# Minibinder replacements against a Eubacterium IscR family regulator

The target is an IscR family DNA-binding transcriptional regulator from Eubacterium.

Target sequence: MTGEFIVAVHSLVYLKHHDYKVSSEELADNVCTNPARIRKVMGKLCKAKLVVGHAGVVGGYELADPSGEITLLSIFDAVGSHVIKQPWRSGDVDKDCQISSGIAAVMDKMFEGMDQECRQYLAKITISMVENQLFEATNNQ

Starting binder sequence: SWLNRLQEGMESLQEAADNLMDAAEKFASGSGSSSSDVEKAMKNFEKKAKAFLKILRDDFEDS

Structure prediction before any mutation:
């Protein structure tokens, strides 16, 4: 789901910009989504060790390494995104091997090539670079 | 706004890919798509792919 990637990037930039543990409610307000969706995305980011979640009454999220550089590629992988989702190949063994191998092979190669090219660019972009663009308009005096 | 353009680009590209997959499957099965339908869908996919890569490449390399 492409929306989870964008929510993740926005949330991590927000966490990087602020020096405190941020609740799912505050992240949801900033990203313009609901707290349940934030918690789902943050769970994936915690699994990837990009975020640390704190349970309890005064819970919240923070970056696992506040001084570290997080690439958009690492976020993309953490949320399990692909540039193009292929329904006939959604994790199961492909039972439609009877689809014309010529057309399917061409489409697979096109989609894989697009995915690889996108990943090369995502590896060059960090959340620090995104933060600078989002807040640079307010700081550019 | 770059993130909004990126999201819109990803959504447009996915829609074009879905349409291409649908046209190709119908053509391969003989159920109503022509080779012209597949060609149109492929051209649209290429257009959306170029637009998406431009967001990634030019908007961050122009600094």
């Amino acid at each position: 789901m492409t929306g989870e990637f964008i929510v993740a990037v926005h949330s991590l930039v927000y966490l990087k910009h602020h020096d405190y543990k941020v609740s799912s409610e505050e992240l949801a307000d900033n990203v313009c989504t609901n707290p349940a969706r934030i918690r789902k995305v943050m769970g994936k980011l915690c699994k990837a060790k990009l975020v640390v979640g704190h349970a309890g009454v005064v819970g919240g999220y923070e970056l696992a390494d506040p001084s570290g550089e997080i690439t958009l590629l690492s976020i993309f992988d953490a949320v399990g995104s692909h540039v193009i989702k292929q329904p006939w190949r959604s994790g199961d063994v492909d039972k439609d091997c009877q689809i014309s191998s010529g057309i399917a092979a061409v489409m697979d190669k096109m989609f894989e090539g697009m995915d690889q090219e996108c990943r090369q660019y995502l590896a060059k972009i960090t959340i620090s670079m995104v933060e600078n663009q989002l807040f640079e308009a307010t700081n550019n005096q | 706004s770059w993130l909004n353009r990126l999201q819109e680009g990803m959504e447009s590209l996915q829609e074009a890919a879905d349409n291409l997959m649908d046209a190709a499957e119908k053509f391969a099965s003989g159920s109503g798509s022509s080779s012209s339908d597949v060609e149109k869908a492929m051209k649209n996919f290429e257009k959306k792919a170029k637009a998406f890569l431009k967001i990634l490449r030019d908007d961050f390399e122009d600094s």

All structures and binding outcomes here are computed predictions, not measurements.

## Mutant 1: p.Met21Gln

Is binding better after p.Met21Gln in the binder, or not?

Prediction: Not better; about unchanged. In the binder's first helix, Met21 lies against target Gln86, Trp88, Met107 and Phe111. The more polar glutamine keeps only Trp88 and adds Pro87, while binder Leu3 gains target Leu134, possibly offsetting the losses. The starting design remains the parent sequence.

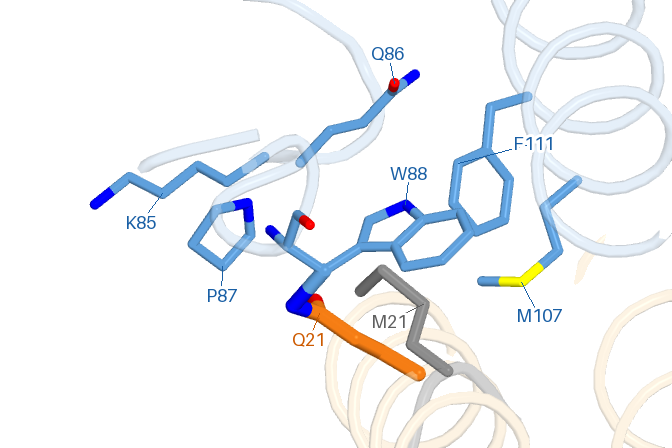
The p.Met21Gln site, with the old side chain gray, the new one orange, and target residues including Pro87, Trp88 and Phe111 blue. These views use one predicted model apiece and draw its polar contacts as dashes; the text goes by what most predictions agree on, which may be fewer bonds.

## Mutant 2: p.Gln7Lys and p.Met21Arg

Are p.Gln7Lys and p.Met21Arg together favourable or unfavourable for binding?

Prediction: Unfavourable. In the first helix, Lys7 preserves glutamine's contact with target Ile6. Arg21 keeps target Trp88 and hydrogen bonds to the Gln86 backbone, but leaves Met107 and Phe111. Glutamine leaves those two without penalty, so the cost may come from either added charge, or from binder Trp2 and Leu13 losing target Ile125 and Met114. Neither replacement is kept.

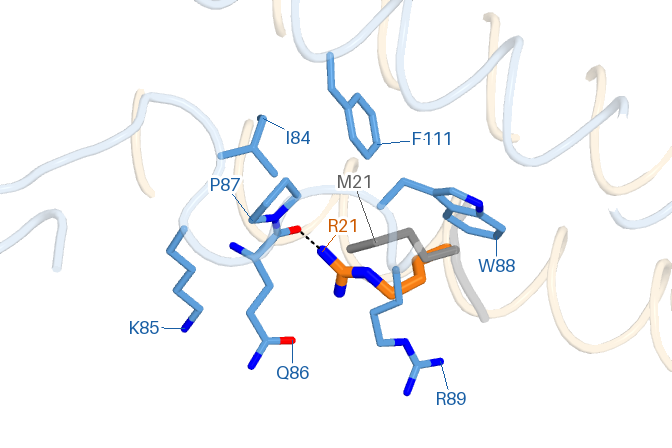
The p.Met21Arg site with target Gln86, Trp88 and Phe111.

## Mutant 3: p.Ala17Leu and p.Phe60Tyr

Do p.Ala17Leu and p.Phe60Tyr give better affinity than the parent sequence has?

Prediction: No, far poorer affinity, with no reliable binding arrangement. Binder Ala17, in the first helix, normally meets target Ile84 and Phe111, while Phe60, in the second, meets target Ile125, Met129, Val130 and Gln133. Leucine may crowd the first site, or tyrosine's hydroxyl may suit the largely nonpolar second site poorly. Both are discarded.

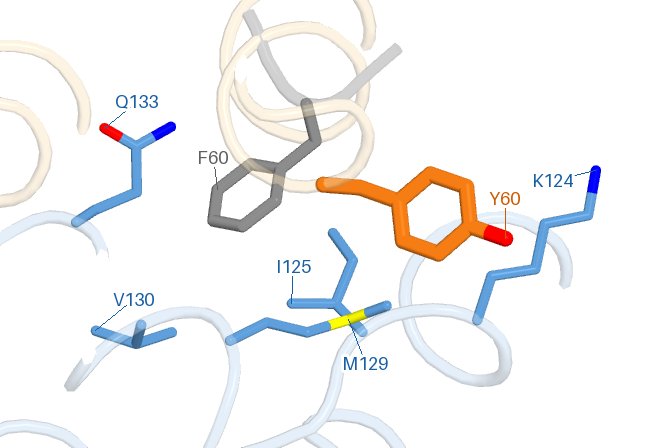
The p.Phe60Tyr site with target Ile125, Met129, Val130 and Gln133.

## Mutant 4: p.Ala49Trp and p.Phe52Ile

Is binding impaired by p.Ala49Trp with p.Phe52Ile?

Prediction: No, it is roughly preserved. In the second helix, Trp49 keeps alanine's contact with target Met114 and reaches Glu117, while Ile52 gives up phenylalanine's hold on Met114 and Cys118. Binder Trp2 and Asp59 gain contacts, but Leu20, Ala24 and Phe27 lose some. These shifts may cancel out, and the parent sequence stays.

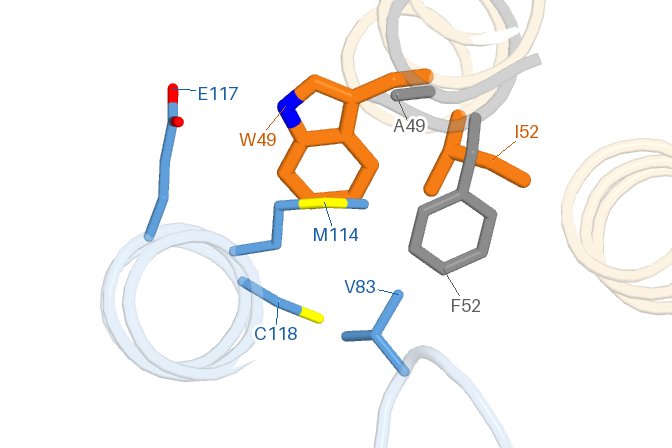
The p.Ala49Trp and p.Phe52Ile sites with target Met114, Glu117 and Cys118.

## Mutant 5: p.Leu13Ile and p.Arg57Leu

What do p.Leu13Ile and p.Arg57Leu do to the strength of the complex?

Prediction: They weaken it greatly, leaving the binder's placement uncertain. In the parent sequence, first-helix Leu13 touches target Met114 and second-helix Arg57 rests against target Tyr121. Isoleucine branches close to the backbone and may fit badly, or leucine may lack arginine's reach along the aromatic ring. The pair is dropped.

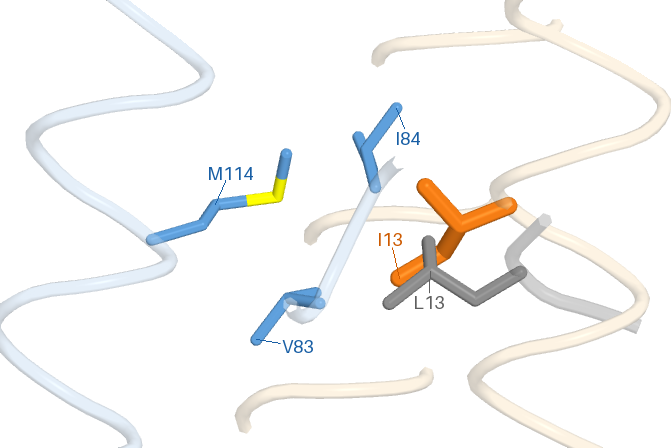
The p.Leu13Ile site with target Val83, Ile84 and Met114.

## Mutant 6: p.Leu53Glu

Is p.Leu53Glu a good idea or a bad idea for binding?

Prediction: A bad idea; binding drops. Leu53, in the binder's second helix, lies against target Met114 and Glu117. Glutamate loses that packing and sets a negative charge beside Glu117, so repulsion is a likely cause. Binder Leu20 and Phe27 also lose target Phe111 and Ile103. Leucine stays.

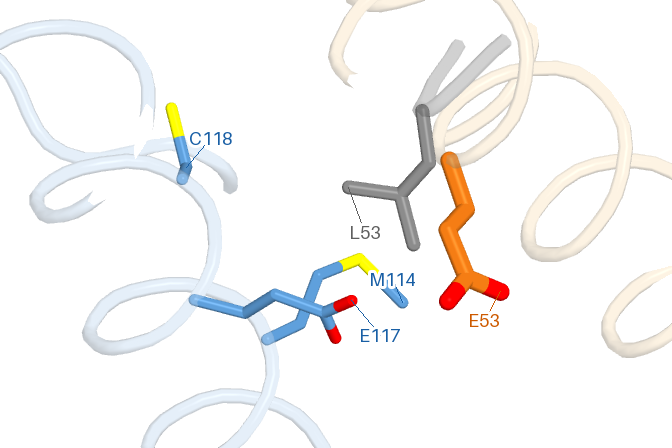
The p.Leu53Glu site with target Met114, Glu117 and Cys118.

## Mutant 7: p.Gln14Phe and p.Glu61Gln

Is binding better after p.Gln14Phe and p.Glu61Gln, or not?

Prediction: Not better; it is worse. Binder Gln14, in the first helix, contacts target Ile84 and Lys85 and hydrogen bonds to the Lys85 backbone. Phenylalanine's side chain cannot make that bond and meets only target Val83. Binder Leu3, Ala17 and Met21 lose contacts too. Binder position 61 has no lasting contact either way, making position 14 the likelier cause. Neither is kept.

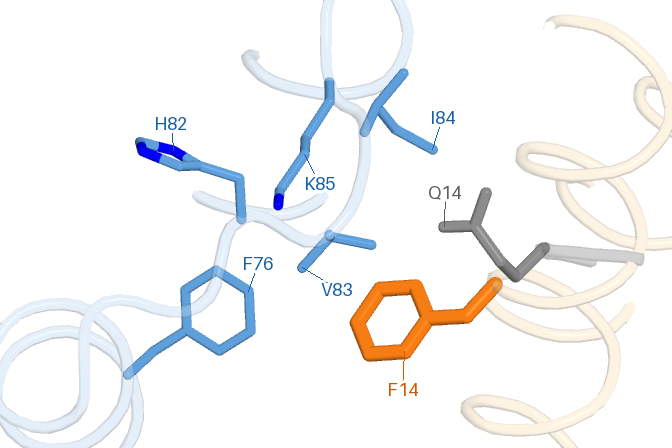
The p.Gln14Phe site with target Val83, Ile84 and Lys85.

## Mutant 8: p.Glu25Thr

Is p.Glu25Thr favourable or unfavourable for binding?

Prediction: Neither; it looks neutral. Glu25, in the binder's first helix, has no persistent partner on the target, and threonine only grazes target Trp88. The position seems too peripheral for the lost charge to matter. The parent sequence is unchanged.

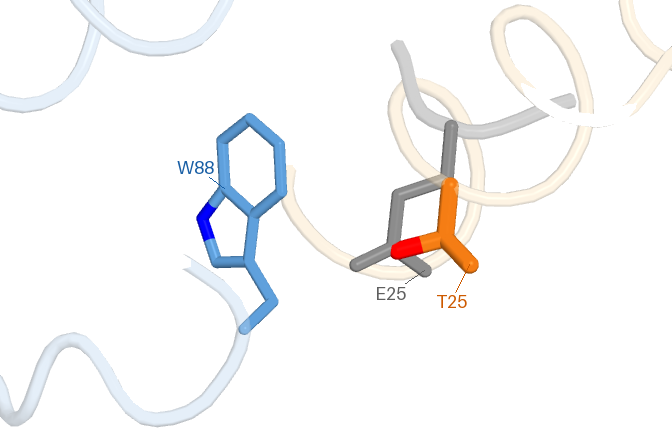
The p.Glu25Thr site with target Trp88.

## Mutant 9: p.Gln7Val and p.Ala17Val

Do p.Gln7Val and p.Ala17Val give better affinity than the parent sequence has?

Prediction: No, much poorer affinity, and no dependable model of the complex. Binder Gln7 ordinarily meets target Ile6, and Ala17 meets target Ile84 and Phe111. Valine is less suited to helices than either residue. As in mutant 3, enlarging Ala17 may cause crowding, though neither mutant tests this alone. Both are discarded.

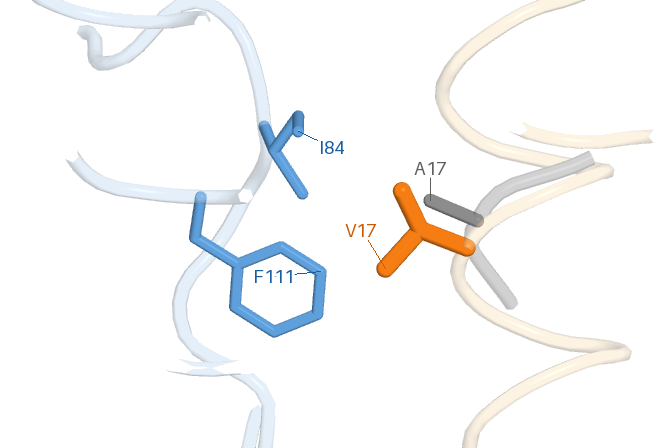
The p.Ala17Val site with target Ile84 and Phe111.

## Mutant 10: p.Gln7Trp and p.Gln14Leu

Is binding impaired by p.Gln7Trp with p.Gln14Leu?

Prediction: Yes, severely, and the binder finds no convincing position. Tryptophan adds considerable bulk where binder Gln7 touches target Ile6. Leucine removes the amide with which binder Gln14 bonds to the target Lys85 backbone. Either could be responsible, and neither is kept.

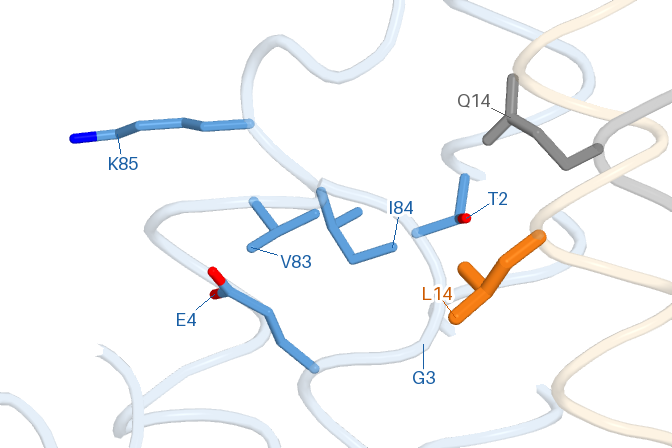
The p.Gln14Leu site with target Val83, Ile84 and Lys85.

## Mutant 11: p.Ser1Val and p.Gln14Ile

What do p.Ser1Val and p.Gln14Ile do to the strength of the complex?

Prediction: They weaken it sharply, and the arrangement becomes unreliable. Ser1, at the binder's tip, only brushes target Leu134, whereas Gln14 engages target Ile84 and Lys85. Mutants with Phe, Leu or Ile at position 14 all do worse, suggesting that this target loop prefers a polar partner, although each carries another replacement. The parent sequence stands.

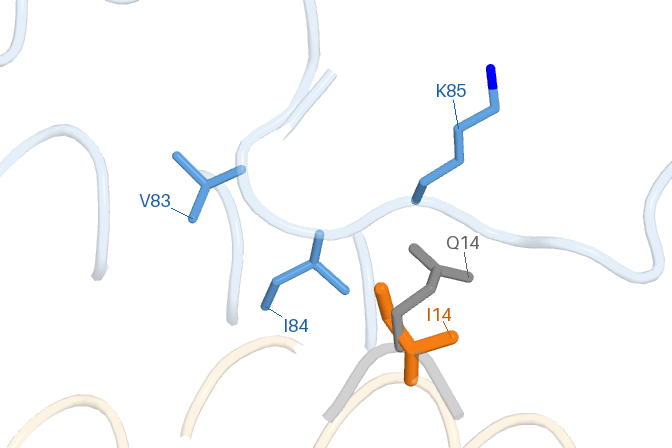
The p.Gln14Ile site with target Val83, Ile84 and Lys85.

## Mutant 12: p.Ala28Leu and p.Leu56Ala

Is combining p.Ala28Leu and p.Leu56Ala a good idea or a bad idea for binding?

Prediction: A bad idea; binding falls steeply, with no trustworthy placement. First-helix Ala28 lightly touches target Ser100, and second-helix Leu56 nestles against target Cys118 and Tyr121. Growing the former may cause a clash, while shrinking the latter may leave a cavity. Both are dropped.

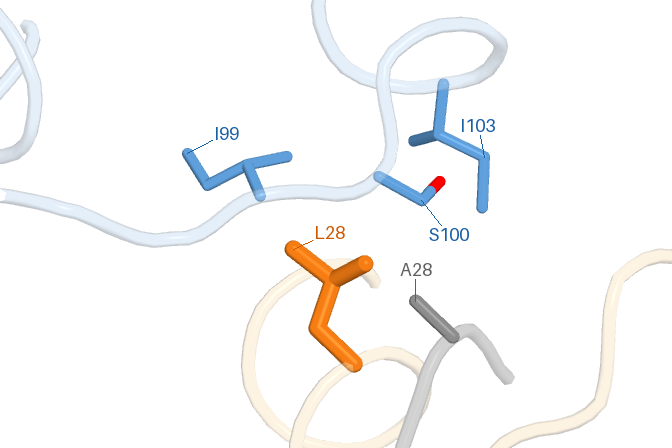
The p.Ala28Leu site with target Ile99, Ser100 and Ile103.

## Mutant 13: p.Ala49Gly

Is binding better after p.Ala49Gly, or not?

Prediction: Better, yes. Removing the methyl group from this second-helix position leaves only a faint contact with target Met114. Binder Leu3 gains target Leu134 and Phe27 gains target Ile99, while binder Phe52 loses Met114 and Gln14 loses its hydrogen bond. The contacts do not clearly explain the gain, and simple crowding is doubtful because mutant 4 tolerates tryptophan here. This mutant becomes the parent sequence.

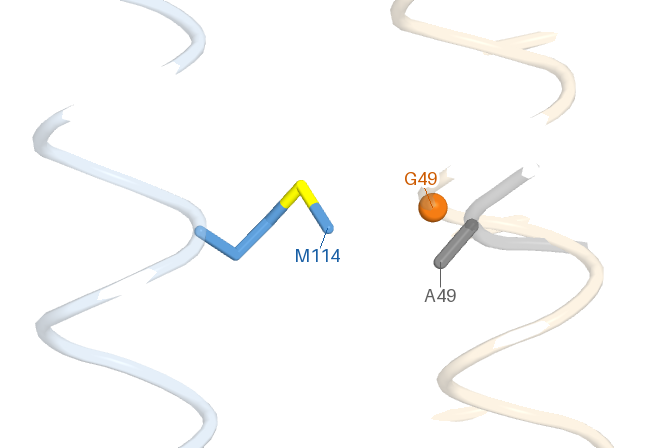
The p.Ala49Gly site with target Met114.

## Mutant 14: p.Trp2Met and p.Asp59Leu

Are p.Trp2Met and p.Asp59Leu together favourable or unfavourable for binding?

Prediction: Favourable. Early in the first helix, Trp2 contacts target Leu72 and Ile125, whereas Met2 only skims Gln133. In the second helix, Leu59 replaces an unengaged aspartate, settles against target Ile125 and forms a backbone hydrogen bond to Gln133. Binder Met10 and Ser63 gain target Phe76 and Met129, while Leu3 and Leu53 lose target Val130 and Tyr121. Leucine may take over covering nonpolar Ile125, but the credit belongs to the pair. Both join the parent sequence.

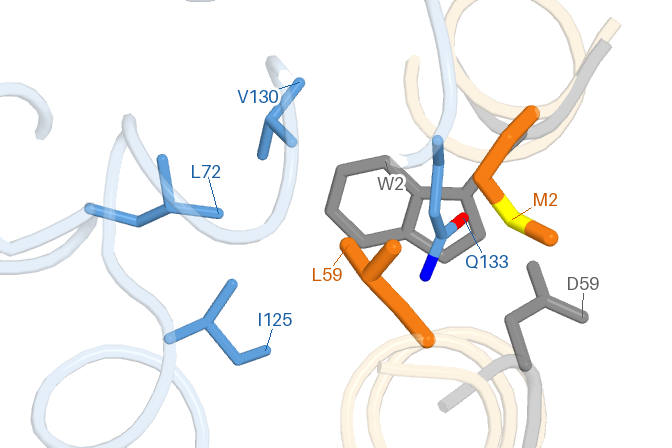
The p.Trp2Met and p.Asp59Leu sites with target Leu72, Ile125, Val130 and Gln133.

## Mutant 15: p.Leu59Ile

Does p.Leu59Ile give better affinity than the parent sequence has?

Prediction: No, about equal affinity. Binder Ile59 retains both the contact with target Ile125 and the backbone bond to Gln133, and binder Met21 adds target Pro87. The site appears to accept either nonpolar shape. Leu59 stays.

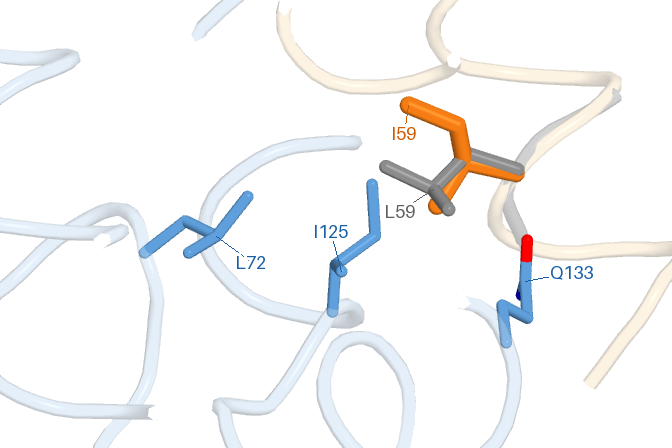
The p.Leu59Ile site with target Leu72, Ile125 and Gln133.

## Mutant 16: p.Phe52Leu and p.Leu59Met

Is binding impaired by p.Phe52Leu with p.Leu59Met?

Prediction: Not at all; it is enhanced. Both second-helix positions keep their target partners: Cys118 for Leu52, and Ile125 and Gln133 for Met59. Binder Gln14 regains its hydrogen bond to target Lys85 and Leu3 gains target Val9, while Leu13 and Phe60 lose target Val83 and Ile125. The smaller leucine and flexible methionine may let the helices seat better, though their effects cannot be separated. Both enter the parent sequence.

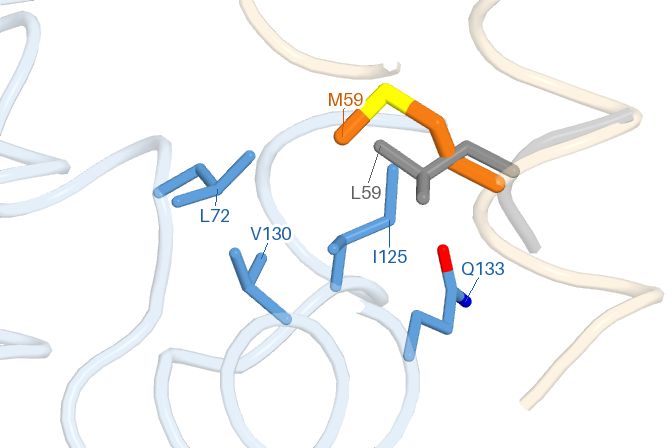
The p.Leu59Met site with target Ile125, Val130 and Gln133.

## Mutant 17: p.Leu53Glu

What does p.Leu53Glu do to the strength of the complex in this parent sequence?

Prediction: It weakens it greatly. Binder Leu53 now contacts target Met114, Glu117, Cys118 and Tyr121. Glutamate trades all this for a like charge near Glu117. Binder Gln14 gains target Ile84, but Met2 loses target Leu134. The penalty is larger than in mutant 6, perhaps because there is more packing to lose. Leucine stays.

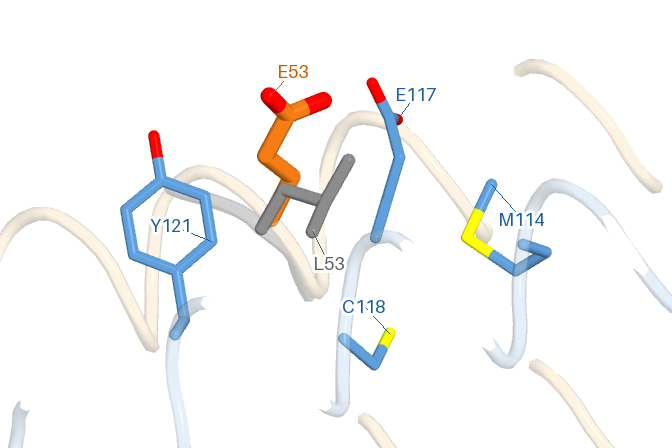
The p.Leu53Glu site with target Met114, Glu117, Cys118 and Tyr121.

## The final design and what the target wants

Mutant 16 is the best overall, with a confidently modelled interface and far better predicted binding than the starting design. It carries p.Trp2Met, p.Ala49Gly, p.Phe52Leu and p.Asp59Met.

Final binder sequence: SMLNRLQEGMESLQEAADNLMDAAEKFASGSGSSSSDVEKAMKNFEKKGKALLKILRDMFEDS

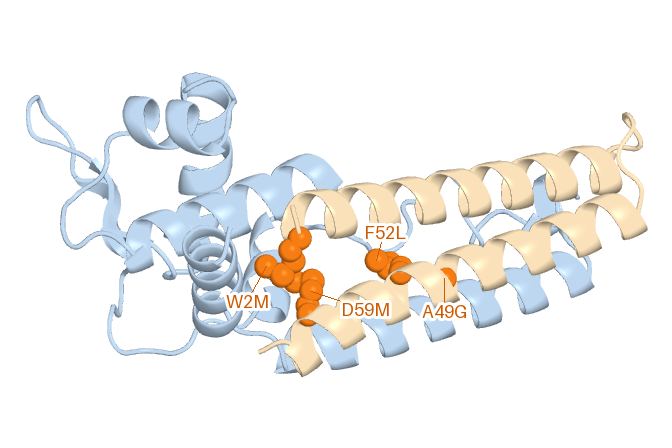
The final complex, with the target pale blue, the binder pale orange and side chains that differ from the start as orange spheres.

The predictions favour two helices with a largely nonpolar binding face. In the first, binder Leu3, Leu6 and Met10 cover the target's N-terminal helix, while Leu13, Ala17, Leu20 and Met21 meet target Met107, Phe111 and Met114. In the second, binder Met42 and Phe45 meet target Met110, and Leu52, Leu53, Leu56 and Arg57 cover the stretch from target Met114 to Tyr121. Several of these positions are untested.

The clearest predicted preferences, from single replacements, are glycine over alanine at binder position 49 and leucine over glutamate at 53, beside target Glu117. Paired replacements suggest a nonpolar side chain at binder position 59 facing target Ile125, polar Gln14 facing the target Lys85 backbone, and a small residue at binder position 17.

Above all, the predictions favour avoiding negative charge at binder position 53. With less certainty, they also discourage making Gln14 nonpolar, enlarging Ala17, shortening Leu56 or replacing Gln7.